The target is the YbhB/YbcL family Raf kinase inhibitor-like protein.

Target sequence: MTLELKSAAFTPGSDIPKKFTCDGPDVSPALSWSELPANTQSISLIMDDPDAPAGTWVHWVLYDLPATMRELPENVPKDRELKNSARQGSNDFGRIGYGGPCPPPGRAHRYFFKLYALDAKTNLGPGATKAELERAMKGHILAQGELMGRYKR

Starting minibinder sequence: QSAEEILEELREILKAIMRAAFALRDPDISRGELAYILFQIDHYERRLEREVRRARGLRDPADRREARRLVRITREAMRRLREALQRRLHQ

Computed backbone of the complex, before any changes:
Amino acid sequence: MTLELKSAAFTPGSDIPKKFTCDGPDVSPALSWSELPANTQSISLIMDDPDAPAGTWVHWVLYDLPATMRELPENVPKDRELKNSARQGSNDFGRIGYGGPCPPPGRAHRYFFKLYALDAKTNLGPGATKAELERAMKGHILAQGELMGRYKR
Amino acid sequence: QSAEEILEELREILKAIMRAAFALRDPDISRGELAYILFQIDHYERRLEREVRRARGLRDPADRREARRLVRITREAMRRLREALQRRLHQ
């Protein structure tokens, strides 16, 4: 089942504003999504860049968001655990939470925000990697959605 | 943490290093891209060393042998790649 995932900050396929990148304050963009399946128990998000020269680069790992949420605000705190009890994992910069686009100067890279509605909580502690989250999600995905933005330096 | 997870991660690390080595053959590769690959290799080295520590807990001798083989090949590939990148960046 496919979810709609949007940001007020950019339209699908368009450029991610500098505000959300290493060339600005590097805060996360606001996101919103369509209604989830009724049996959803948690929401997860992965942001990554498949265009990095030595393979996919993970920018954001977020999991166990409450199933009742329909949006994330701009500038999600870069904390291991959020006020709503959601948790954030390690990105490939070696940090917790959101790390924005920072490609080498030249070609635009595509940045994919991927949202997953799950029939269970992951049971992962803070600091999980993308690989750990994907293993925990396997067999539990009820619906998913994707938003792509581009960025060039 | 199962043997399959450790071996899969080691194979993914090696694949990434091989992709990086292939990228160096692009005649249009920029100095920014070369520097970025070096930055990515540092990340993969940290992942490799984590898997080396995890592999010490592998119980099956065949799994232990395969992990050691992958680690040896990957370390050598990383070393050669870093040397090539550093030479290119200092030209």
């Amino acid at each position: 089942m496919t979810l709609e995932l949007k940001s007020a900050a950019f339209t699908p396929g368009s450029d991610i504003p500098k505000k959300f990148t290493c060339d600005g304050p590097d805060v996360s963009p606001a996101l919103s999504w369509s209604e989830l399946p009724a049996n959803t128990q948690s929401i997860s998000l992965i942001m990554d860049d498949p265009d990095a020269p030595a393979g996919t680069w993970v920018h954001w790992v977020l999991y166990d968001l409450p199933a009742t949420m329909r949006e994330l605000p701009e500038n999600v705190p870069k904390d291991r655990e959020l006020k709503n009890s959601a948790r954030q994992g390690s990105n490939d910069f070696g940090r917790i939470g959101y790390g924005g686009p920072c490609p080498p100067p030249g070609r635009a890279h595509r940045y994919f925000f991927k949202l997953y509605a799950l029939d269970a909580k992951t049971n992962l502690g803070p600091g999980a990697t993308k690989a750990e989250l994907e293993r925990a999600m396997k067999g539990h995905i009820l619906a998913q959605g994707e938003l792509m933005g581009r960025y060039k330096r | 943490q199962s043997a399959e997870e450790i071996l899969e991660e080691l194979r993914e690390i090696l694949k990434a290093i091989m992709r990086a080595a292939f990228a160096l053959r692009d005649p249009d590769i920029s100095r920014g891209e070369l520097a970025y690959i070096l930055f990515q290799i540092d990340h993969y080295e940290r992942r490799l060393e984590r898997e080396v520590r995890r592999a010490r807990g592998l119980r099956d001798p065949a799994d232990r042998r395969e992990a050691r083989r992958l680690v040896r090949i990957t370390r050598e590939a990383m070393r050669r790649l870093r040397e090539a990148l550093q030479r290119r960046l200092h030209q």

All structures and binding effects described here were computed, and none was measured.

The first mutant, p.Tyr44Leu, was predicted to bind far worse than the starting design. The binder's Tyr44, on helix 2, had hydrogen-bonded to the backbone of target Ala54. Leucine's side chain cannot make that bond, which may explain why no reliable binding pose emerged. The starting sequence remained the working design.

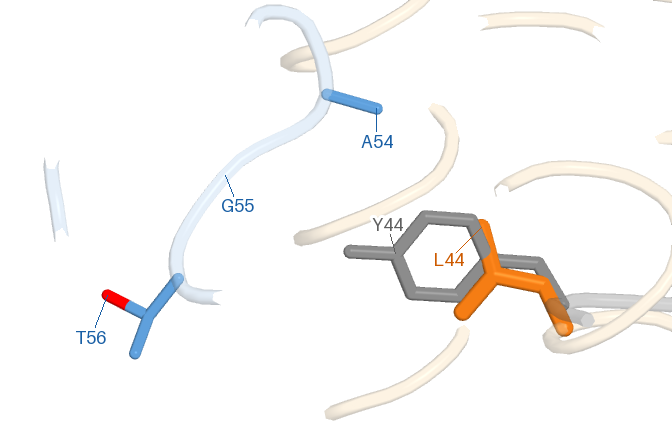
Binder p.Tyr44Leu beside target Ala54, Gly55 and Thr56, with the old side chain gray, the new one orange and target residues blue. These views use one predicted model apiece and draw its polar contacts as dashes; a bond that most other predictions lack is treated as absent in the text.

Also on helix 2, p.Phe39Met gave a large predicted gain and was carried forward. Methionine packed against target Trp57 and Phe93, just as phenylalanine had. The unchanged partners did not explain the gain, though a flexible hydrophobic chain may have fitted these two aromatic residues better than a rigid ring.

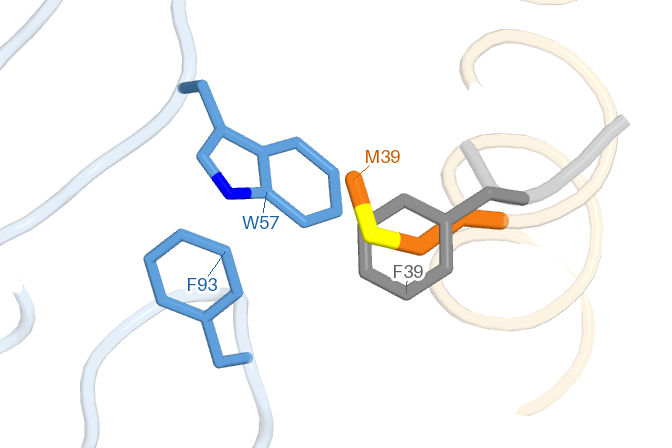
Binder p.Phe39Met with target Trp57 and Phe93.

On helix 1, p.Ala16Asn was computed to be favorable and joined the working design. Alanine had grazed target Ala54, and asparagine grazed Gly55 as well. Elsewhere, binder Arg19 gained hydrogen bonds to the backbone of target Pro50 and Ala52, and binder Tyr44 began packing against Ala54. The benefit may therefore have been indirect, with neighboring side chains settling against this loop.

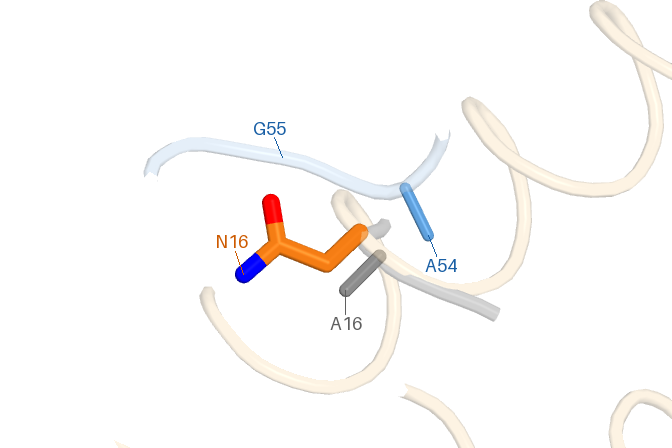
Binder p.Ala16Asn with target Ala54 and Gly55.

Combining p.Ala20Trp, p.Glu33Tyr and p.Gln40Met produced a large predicted loss, and the mutant was dropped. Binder Ala20 had rested on target Ala54, while binder Glu33 had packed on target Pro104 and formed a salt bridge with Arg107. Binder Gln40 had hydrogen-bonded to the target backbone at Ala54 and Gly55 and packed against Ala54 and Trp57. The binder moved to a different pose, where none of the replacements held a lasting contact. Added bulk, lost charge and lost hydrogen bonds were all plausible causes.

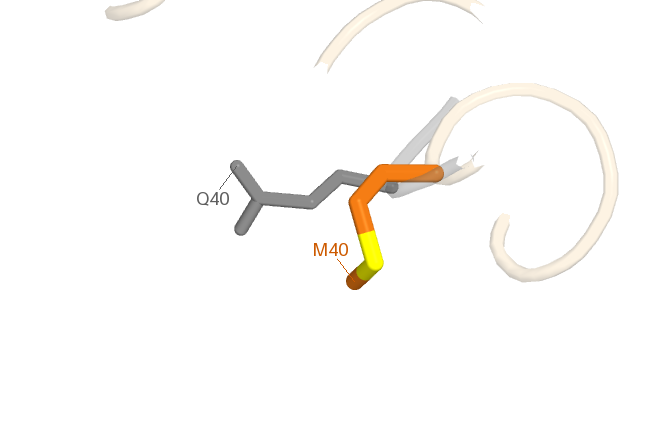
Binder p.Gln40Met, with the old binder overlaid on the mutant's pose and no target residue near enough to draw.

The mutant carrying p.Arg19Leu, p.Tyr36Leu and p.Gln40Ile was predicted to bind far worse and was not kept. Binder Arg19 gave up its backbone hydrogen bonds and its packing on target Gly55, and in an altered pose Leu19 lay against target Trp57 and Phe93. Binder Tyr36 had packed on target Pro53, Pro103 and Pro104, but neither Leu36 nor Ile40 stayed in touch with the target. No single mutation could be blamed.

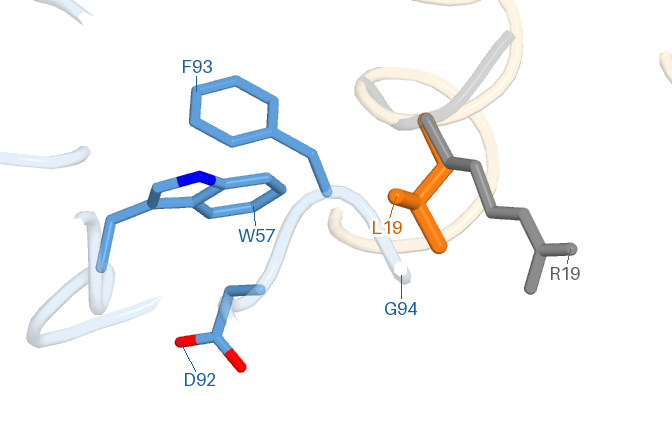
Binder p.Arg19Leu with target Trp57, Asp92, Phe93 and Gly94, the old binder overlaid on the mutant's pose.

Together, p.Asn16Asp, p.Ala20Val and p.Tyr44Leu were computed to be strongly unfavorable, so the working design stood. All three original residues had touched target Ala54, and the mutant had no dependable pose. Leu44 had already caused a large predicted loss alone, so this revealed little about the added charge at binder position 16 or the branching at 20.

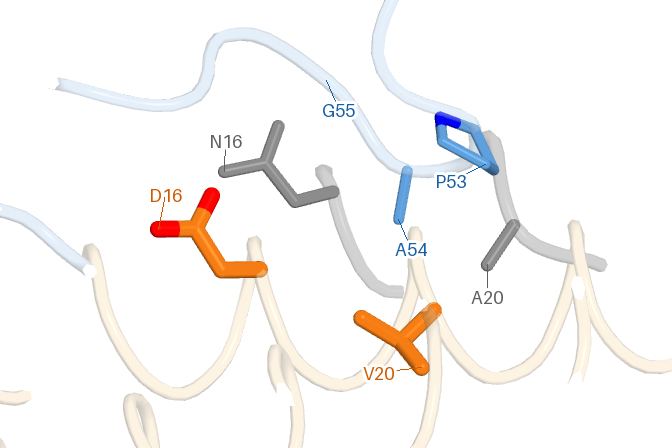
Binder p.Ala20Val and p.Asn16Asp with target Pro53, Ala54 and Gly55.

The single mutation p.Tyr36Gln brought a large predicted loss and was discarded. Tyrosine had lain against target Pro53, Pro103 and Pro104, whereas glutamine made no persistent contact and the pose changed. Aromatic faces stack well on proline rings, and a flexible amide probably could not provide that surface.

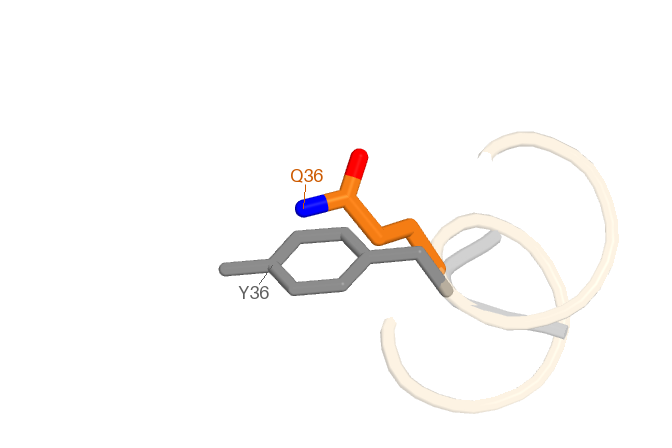
Binder p.Tyr36Gln, with the old binder overlaid on the mutant's pose and no target residue within drawing range.

At the same position, p.Tyr36Leu was predicted to bind far worse, and tyrosine was retained. The proline contacts again vanished as the binder shifted. With polar and aliphatic replacements faring alike, the site appeared to need a broad, flat ring rather than hydrophobicity alone.

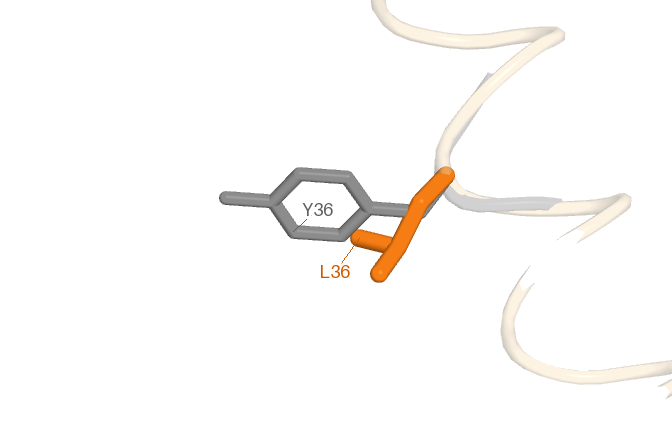
Binder p.Tyr36Leu, with the old binder overlaid on the mutant's pose and no target residue close enough to show.

For p.Arg19Lys, p.Ala20Leu and p.Tyr44Arg together, the result was a large predicted loss, and none was adopted. The original residues had all met the target loop from Pro50 to Gly55, and the mutant could not be placed with confidence. Lysine offers fewer hydrogen-bond donors than arginine, leucine might have crowded target Ala54, and Arg44 lacked tyrosine's ring, but these effects could not be separated.

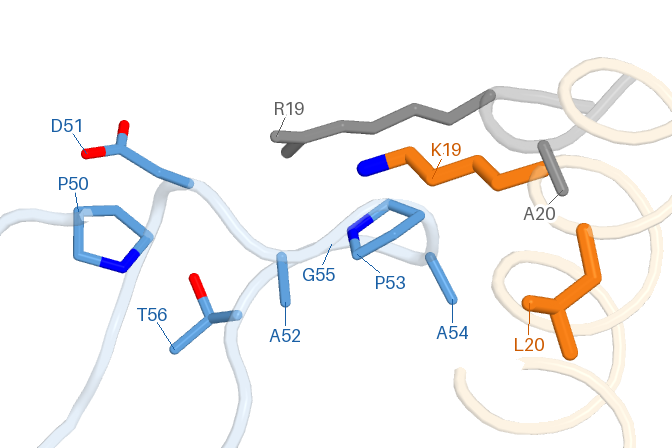
Binder p.Arg19Lys and p.Ala20Leu beside the target loop from Pro50 to Thr56.

On helix 1, p.Glu9Asp was computed to be about neutral and was left out. Aspartate formed a salt bridge with target Arg135, where glutamate had made no regular contact. Such a pair may earn little if it is exposed to water, which competes for both charges.

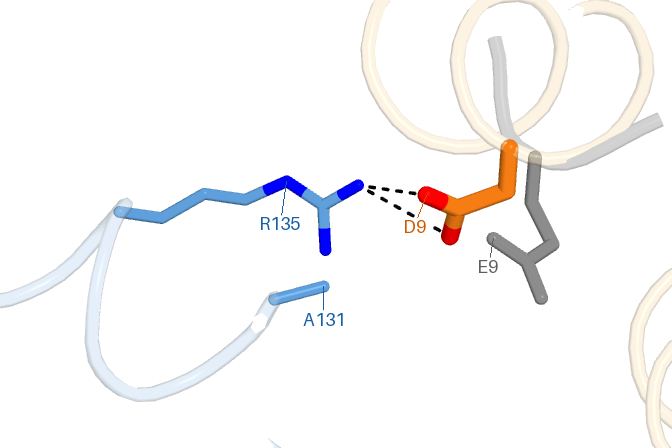
Binder p.Glu9Asp with target Ala131 and Arg135.

The mutant with p.Arg19Leu, p.Ala20Gly and p.Ala84Glu was predicted to bind better and became the working design. Binder Leu19 packed on target Ala54 in place of arginine's backbone hydrogen bonds and Gly55 contact. Gly20 only brushed target Pro53 and Ala54, and position 84, on helix 3, stayed clear of the target before and after. A hydrophobic contact beside a smaller neighbor may have suited the loop, although no mutation could be credited individually. Arg19's hydrogen bonds were evidently dispensable in this setting.

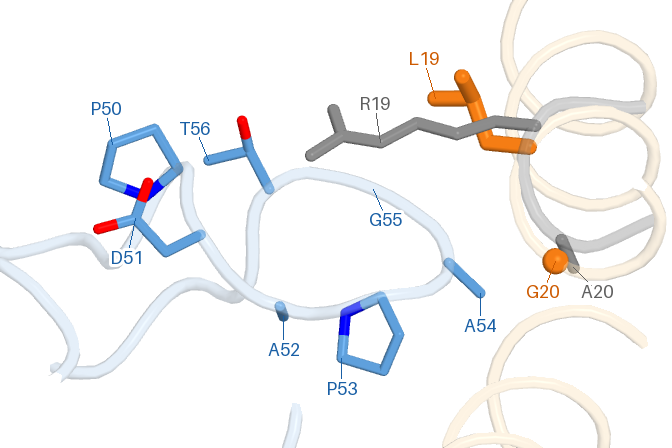
Binder p.Arg19Leu and p.Ala20Gly beside target residues Pro50 through Thr56.

Predicted binding was essentially unchanged by p.Arg31Lys, which was not retained. This helix 2 position kept its positive charge, and neither side chain engaged the target.

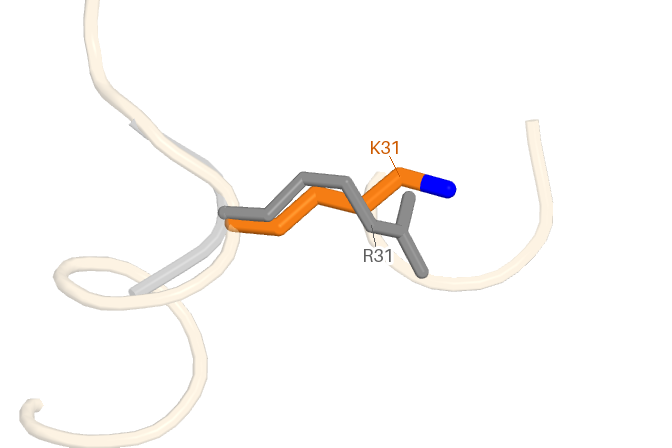
Binder p.Arg31Lys, with no target residue near enough to draw.

The combination of p.Met18Arg, p.Ala21Glu and p.Tyr44His was computed to make little difference, leaving the working design as it was. Binder positions 18 and 21 remained out of contact. His44 kept the hydrogen bond to target Ala54's backbone but lost tyrosine's packing, suggesting that another polar aromatic ring could serve here. Binder Asn16 gained packing on target Ala54 and Gly55. Against that, binder Glu33 lost its salt bridge, Met39 lost contact with target Phe93, and binder Arg54 approached the like-charged target Arg135. These shifts may have offset one another.

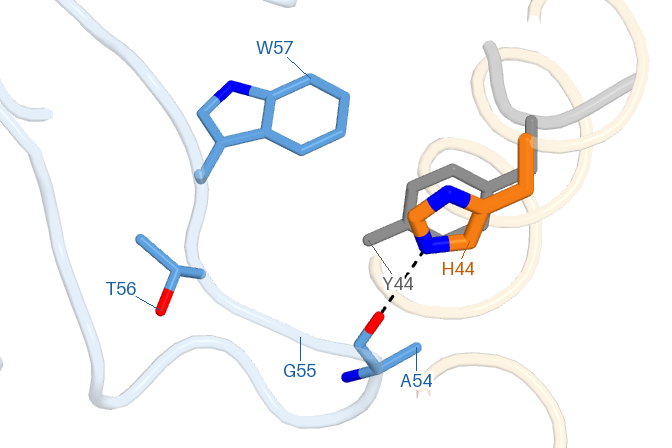
Binder p.Tyr44His with target Ala54, Gly55, Thr56 and Trp57.

Alone, p.Ala21Glu gave no clear predicted gain or loss and was set aside. Neither alanine nor glutamate at this helix 1 position made sustained contact with the target.

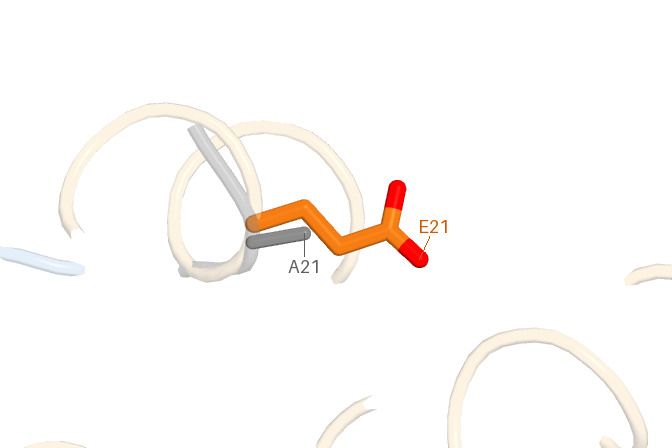
Binder p.Ala21Glu, with no target residue within drawing range.

Repeated on the updated working design, p.Glu9Asp was predicted to bind about equally well and was not adopted. Asp9 again paired with target Arg135, which now also formed a salt bridge with binder Glu8 and a backbone hydrogen bond with binder Glu5. Extra polar contacts at this helical site brought no evident benefit.

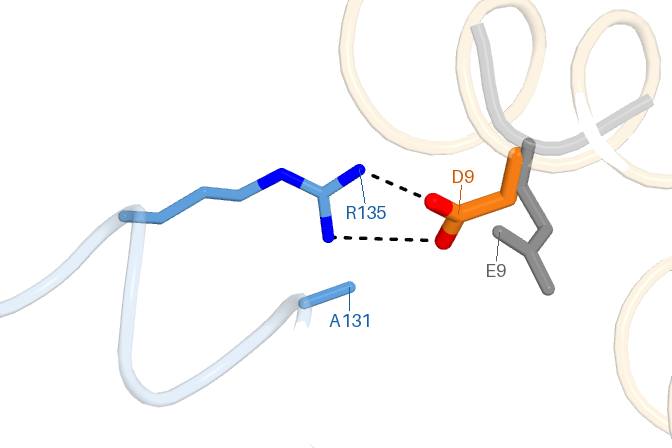
Binder p.Glu9Asp beside target Ala131 and Arg135.

The best design overall carried p.Ala16Asn, p.Arg19Leu, p.Ala20Gly, p.Phe39Met and p.Ala84Glu. It was predicted to bind far better than the starting design, with a confidently modelled interface.

Final sequence: QSAEEILEELREILKNIMLGAFALRDPDISRGELAYILMQIDHYERRLEREVRRARGLRDPADRREARRLVRITREAMRRLREELQRRLHQ

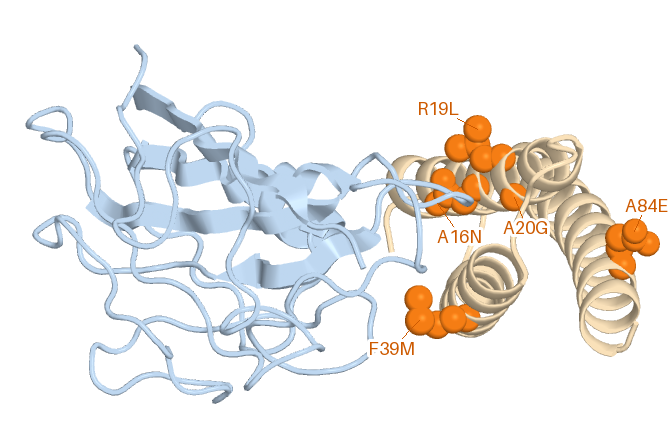
The whole final complex, with the target pale blue, the binder pale orange and side chains differing from the start as orange spheres.

For this target, the predictions favor an interface carried by binder helix 2. They favor aromatic Tyr36 against target Pro53, Pro103 and Pro104, and flexible, hydrophobic Met39 against target Trp57 and Phe93. Binder Gln40 and a hydrogen-bonding ring at 44, tyrosine or possibly histidine, engage the target backbone around Ala54. Binder Ile37 on target Pro53, His43 on target Trp57 and Asp92, and the salt bridges from binder Glu33 and Arg50 to target Arg107 and Glu132 complete this face, though none was tested alone.

On helix 1, the predictions favor Asn16, and Leu19 alongside a very small residue at 20. They argue against leucine or glutamine at 36 and leucine at 44. Larger residues at 20 and hydrophobic replacements for Gln40 also look risky, but were tried only in combinations. Additional salt bridges to target Arg135 offered no predicted advantage.